Reading edits to a minibinder for a Moritella signalling protein

The target is a histidine kinase response regulator hybrid protein from Moritella, and the sequence used here may be a single domain of it.

Target sequence: MKCLIVEDNRAIALIMTRLVRKTSFERYSDCDHVTCADSVPSALNLLLEQQFDYVFLDLNLSDDLDGLRVLEYVRQQQKNIPIFIVTANNNIATVKQVIQLQPTDYLVKPVSKMNISRCLEKAKMAKTLNVAV

Starting minibinder sequence: PTPAERREDARREIAELRRKALERLKRMVARIERRFERLERAGGLSPEEIDRELDGGLDRVFDYQDRIVARADAIAAANQ

The site on the target includes a helical stretch bearing R10, A11, L14, I15, R18, L19 and K22, along with strand residue V108, the loop from K109 to S112, and helical K113. The binder faces it with two helices. Both proteins have an R18, so the owner matters.

All structures and outcomes here are computed predictions, with no experiment to confirm them. Each trial edits the baseline, meaning the best design so far.

1. How does R18V affect the binder compared with the starting baseline? It probably underperforms. The binder's R18, in helix 1, rests against target V108, and with valine there is no dependable model of the bound state. A short, branched side chain plausibly cannot span the distance that arginine covers, so R18 stays.

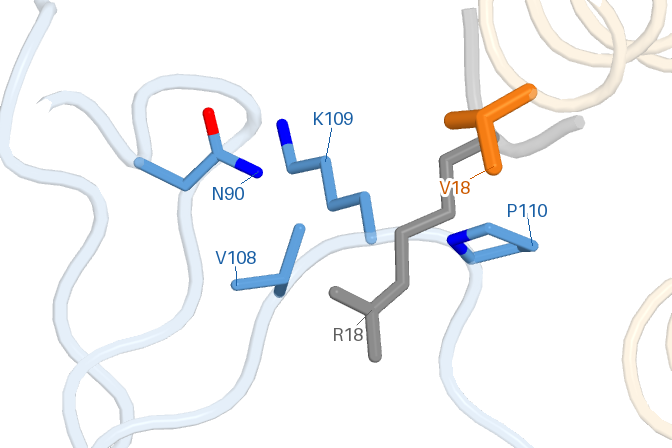
Binder edit R18V, with the old side chain gray, the new one orange, and target N90, V108, K109 and P110 blue. Dashes in these pictures mark polar contacts in a single prediction; only those that persist from model to model count as bonds in the text.

2. Is F36R a help, a hindrance or neither for binding? A large predicted help, and it enters the baseline. In helix 1, F36 lies against target R10, whereas the new arginine sits near target R18, a pairing of like charges that cannot explain the gain. Elsewhere, binder R18, L25 and E33 gain contacts with target P110, I15 and L14, respectively, while binder L22, D55 and F62 lose theirs with target A88, R18 and I15. Replacing the aromatic ring may let the helices settle more favorably.

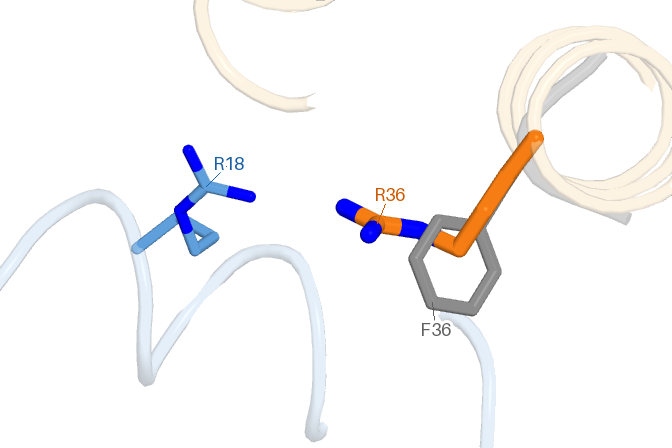
F36R beside target R18, with the old binder laid onto the new pose.

3. Is binding impaired by E33A? Yes, it is predicted to be, and the edit is dropped. In the baseline, this helix 1 glutamate forms a salt bridge with target R10 and leans on target L14. Alanine keeps no consistent contact, probably because it has neither the charge for the first partner nor the length for the second.

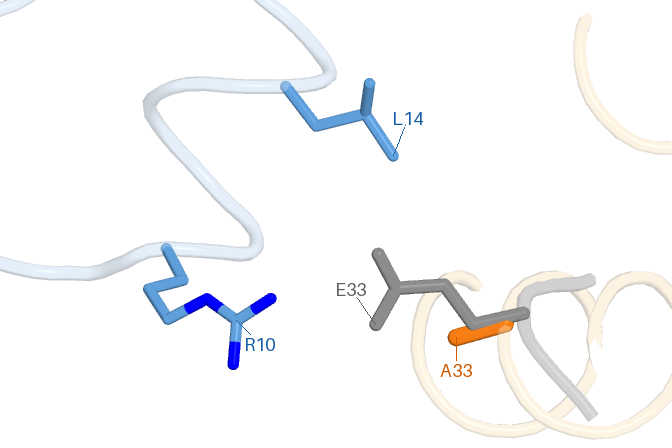
E33A with target R10 and L14.

4. How does Q65S compare with the baseline? It probably falls far short. From helix 2, Q65 lies against target P110 and hydrogen bonds to the backbone of target V111. The serine variant cannot be placed with confidence. Serine can also form hydrogen bonds, but it is likely too short to reach this loop.

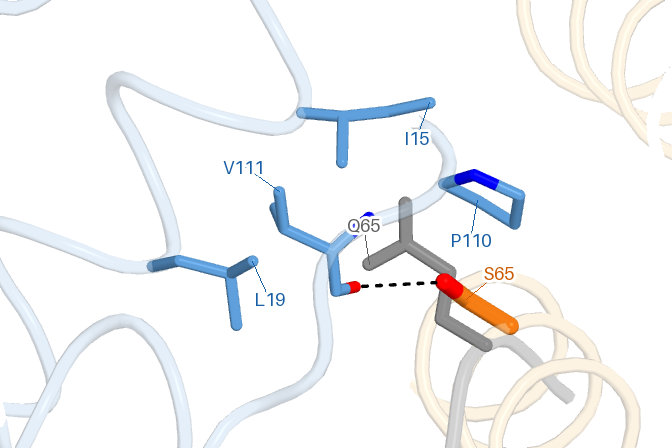
Q65S with target I15, L19, P110 and V111.

5. What is the verdict on I68Y: help, hindrance or neither? A large hindrance, by prediction. I68 in helix 2 meets the nonpolar ring of target P110, and with tyrosine the bound arrangement becomes uncertain. The space beside the proline may be too tight for a large, rigid aromatic group.

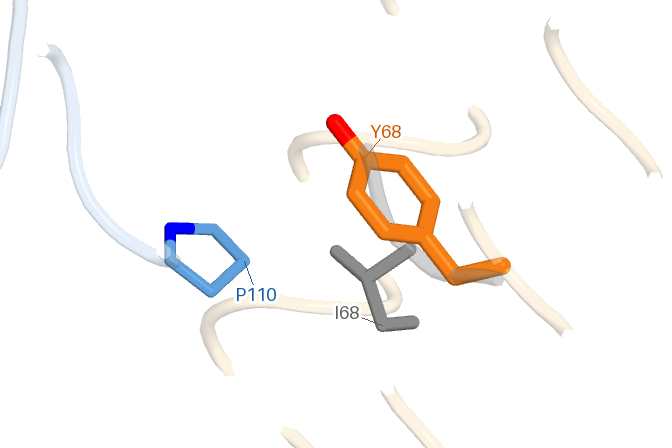
I68Y beside target P110.

6. Does Q65M impair binding? Yes, the predicted loss is large. Methionine is close to glutamine in length and could in principle still cover target P110, but it has no amide to bond with the backbone of target V111. No reliable complex emerges. Taken with serine, this suggests that the position needs both reach and hydrogen bonding, and Q65 stays.

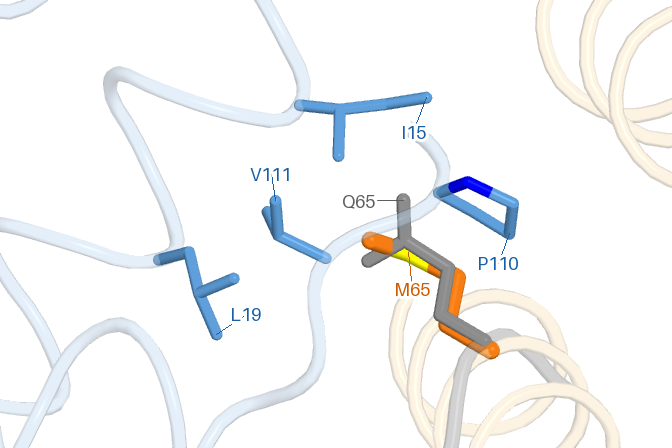
Q65M with target I15, L19, P110 and V111.

7. How does the binder fare with D66T? It probably performs far below the baseline. D66 in helix 2 nestles against target K113, hydrogen bonding to its backbone and forming a salt bridge with its side chain. Threonine leaves the docking unresolved, and its neutral hydroxyl is presumably a poor substitute for the carboxylate.

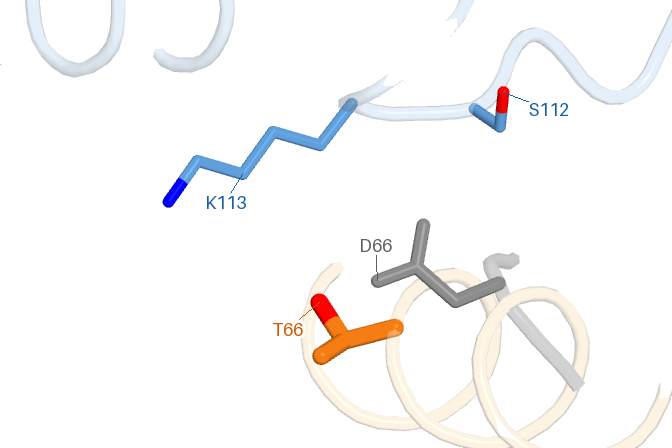
D66T with target S112 and K113.

8. Does V29Q help binding, hinder it or do neither? It is predicted to hinder it greatly. V29 in helix 1 fits against target A11 and I15, while glutamine retains only I15. Binder L25 and E33 also lose their contacts with target I15 and L14, and binder R36 approaches the like charge of target R10. A regained salt bridge from binder D55 to target R18 does not compensate. The longer, polar side chain seems to disturb a close hydrophobic fit.

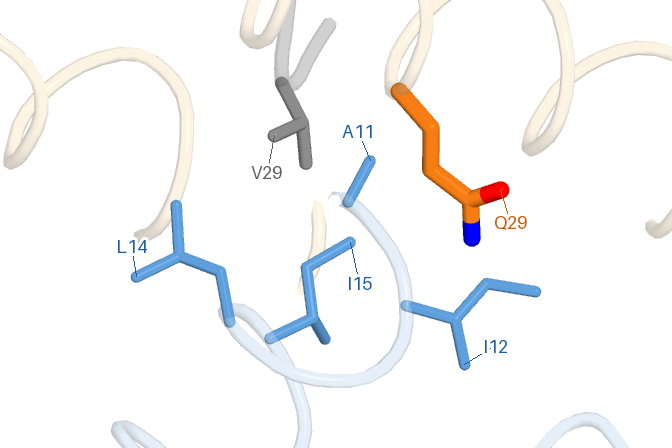
V29Q with target A11, I12, L14 and I15.

9. Is binding weakened by K26M? Yes, severely in this prediction, so lysine stays. K26 in helix 1 touches target A11, and the methionine variant has no trustworthy placement. Methionine keeps a long, flexible chain and removes the charge, but the contact with alanine does not explain so large a loss.

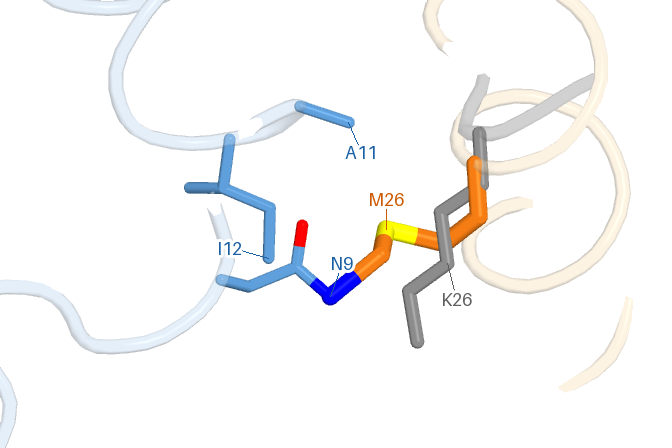
K26M with target N9, A11 and I12.

10. How does I68V measure up to the baseline? It probably outperforms it, and is carried forward with F36R. Valine touches target P110 just as isoleucine does, with one carbon fewer. The contacts alone do not explain the gain, though the tyrosine result fits the idea that a smaller side chain lets helix 2 sit more comfortably against the loop.

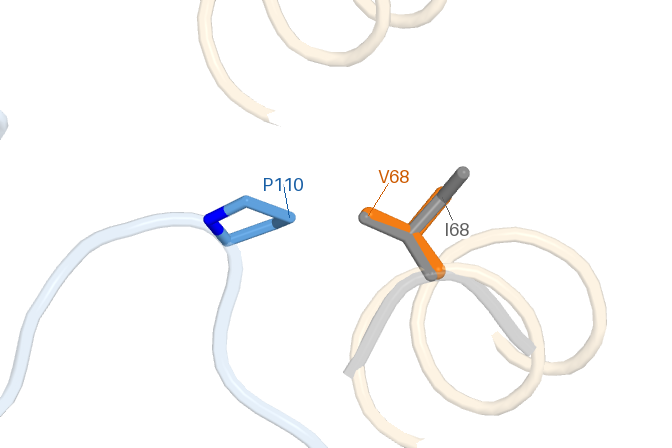
I68V beside target P110.

11. Would D66R be a help, a hindrance or neither? A major predicted hindrance. In the current baseline, D66 hydrogen bonds to the backbone of target K113, while the arginine variant finds no convincing position. Arginine cannot accept a hydrogen bond as aspartate does, and its positive charge may also repel the lysine.

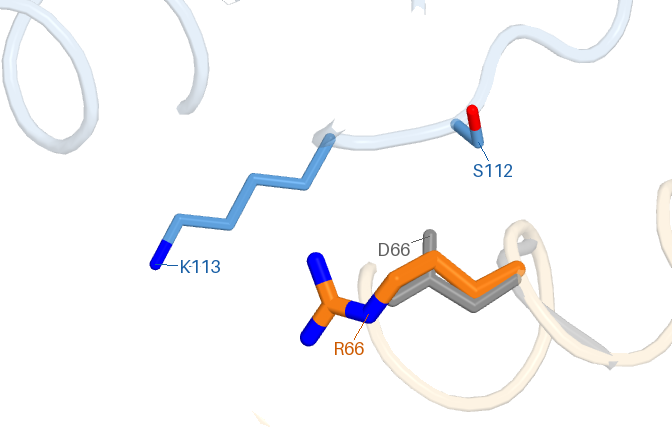
D66R with target S112 and K113, the variant laid onto the earlier design's pose.

12. Does binding suffer with D66Y? Yes, it is expected to suffer badly. A bulky ring replaces the group that bonds to the backbone of target K113, and the modelled complex becomes unreliable. Threonine, arginine and tyrosine all fare poorly, suggesting a need for a compact, negatively charged hydrogen bond acceptor. D66 stays.

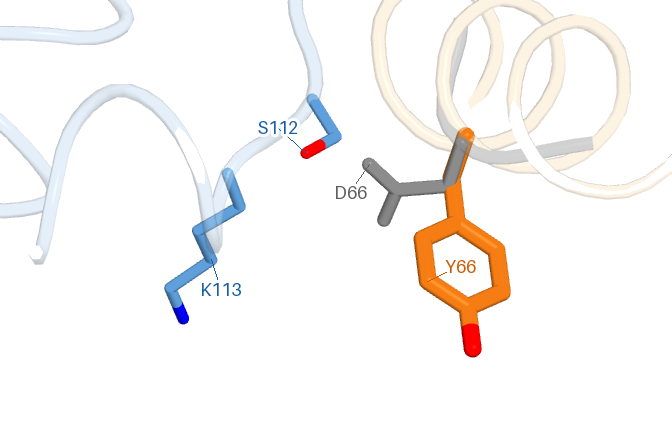
D66Y with target S112 and K113, the variant laid onto the earlier design's pose.

13. Where does V29E leave the binder relative to the baseline? Probably far behind. Glutamate keeps valine's contacts with target A11 and I15 and also reaches target L14, but binder D51 loses its salt bridge with target R18. Touching more residues need not mean fitting better. As with glutamine, the likely cost is forcing a longer, polar group against a nonpolar patch, and V29 stays.

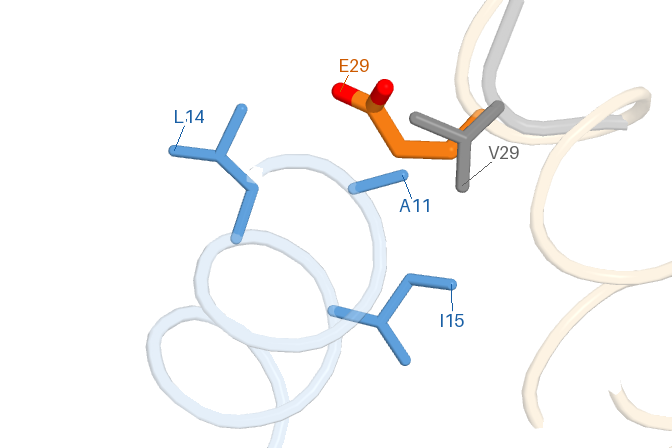
V29E with target A11, L14 and I15.

14. Is L58Y helpful, harmful or neutral for binding? Helpful, as computed, and it joins the baseline. Both leucine and tyrosine at this helix 2 position lie against target R18. With tyrosine, binder D55 regains its salt bridge to that arginine and binder F62 again meets target I15. An aromatic face suits arginine's flat, charged end and may steady it for its other partners.

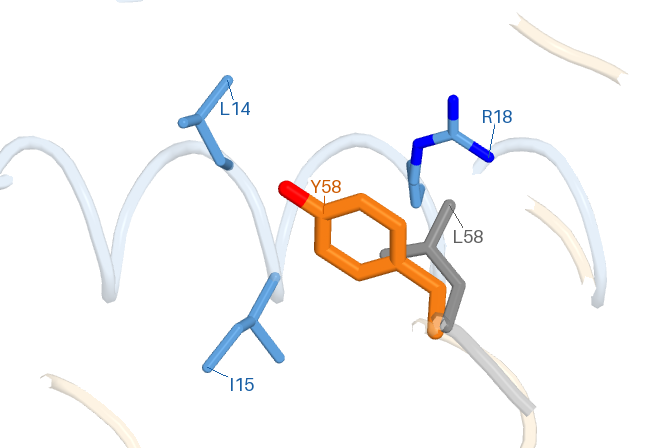
L58Y with target L14, I15 and R18.

15. Is binding impaired by K26M on the present baseline? No, it is predicted to be roughly preserved, though the edit is not kept. Lysine now touches target N9 and A11, and methionine retains only A11. The contrast with trial 9 shows that an edit depends on its background. I68V and L58Y may have made the interface more tolerant, but their separate roles in this are unknown.

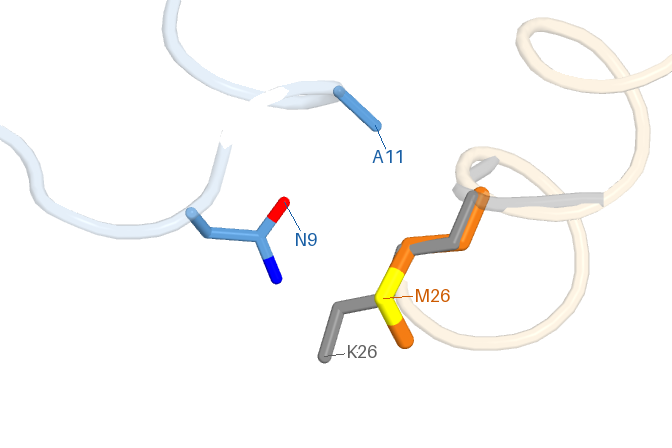
K26M with target N9 and A11.

16. How does R11W affect the binder compared with the baseline? It probably matches it, and R11 stays. This helix 1 arginine only grazes target I92, and tryptophan makes no lasting contact. The position seems too peripheral for a large hydrophobic side chain to add anything.

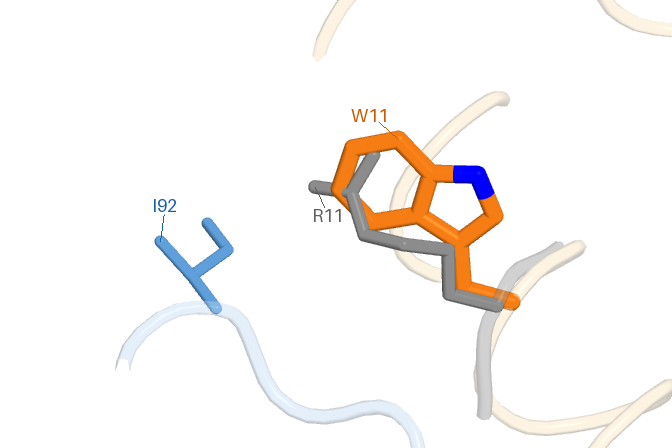
R11W with target I92.

17. Does R36E count as a help, a hindrance or neither? Neither, by prediction, so R36 remains. In this background, neither arginine nor glutamate holds a consistent contact with the target. Since opposite charges do about equally well, the gain in trial 2 more likely comes from replacing phenylalanine with a polar residue than from adding a positive charge.

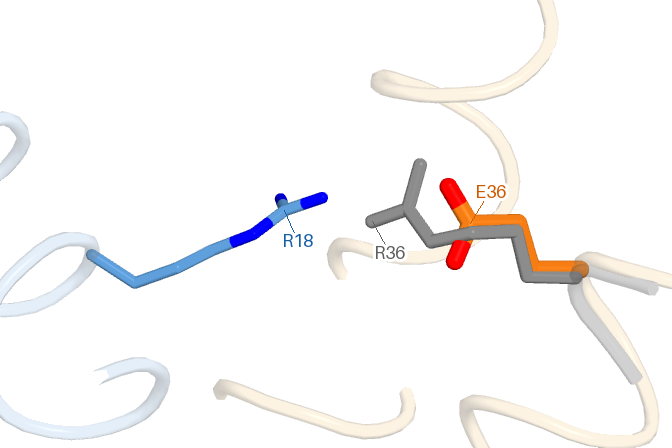
R36E with target R18.

18. Does D63T impair binding? No, predicted binding is about the same, and the baseline is unchanged. D63 in helix 2 forms a salt bridge with target K113. Threonine has no regular partner on the target, and binder F62 also loses its contact with target I15. The bridge appears dispensable, perhaps because binder D66 can engage the same lysine.

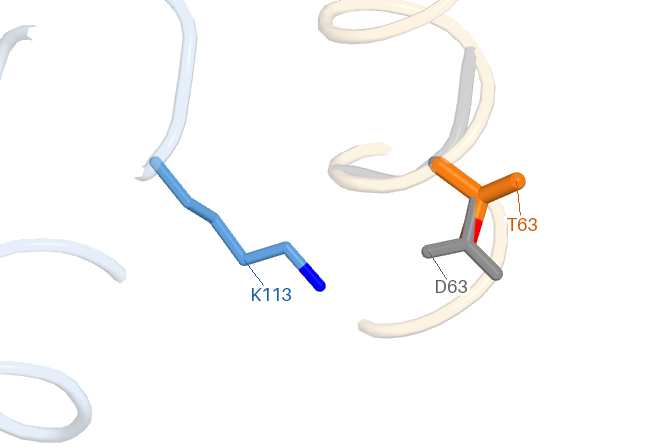
D63T with target K113.

The best design overall is the one from trial 14, carrying F36R, L58Y and I68V. It is predicted to be far better than the start, and its interface is modelled with confidence.

Final sequence: PTPAERREDARREIAELRRKALERLKRMVARIERRRERLERAGGLSPEEIDRELDGGYDRVFDYQDRVVARADAIAAANQ

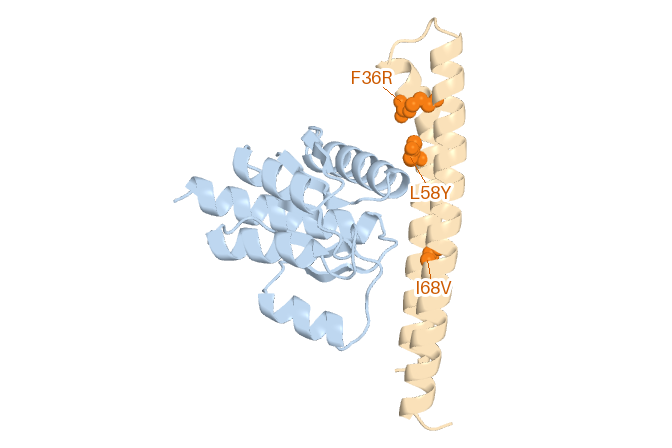
The whole final complex, with the target pale blue, the binder pale orange, and the side chains changed by F36R, L58Y and I68V as orange spheres.

Against the target's A11 and I15, the predictions favor a compact nonpolar side chain at binder position 29, supported by L25, V61 and F62, which touch target I15 but are untested. Around the target's V108 to K113, they favor the binder's long R18, a small V68, and the hydrogen bonds that Q65 and D66 make to the target backbone. The target's R18 is best served by an aromatic Y58, with binder D51 and D55 supplying salt bridges, and binder E33 is preferred to alanine beside target L14.

Binder position 36 does well with either charge, positions 11 and 63 tolerate the edits tried, and lysine is the safer choice at 26. The predictions argue against phenylalanine at 36, longer polar side chains at 29, a bulky ring at 68, shortening 18 or 33, and above all giving up the groups at 65 and 66 that bond to the target's backbone.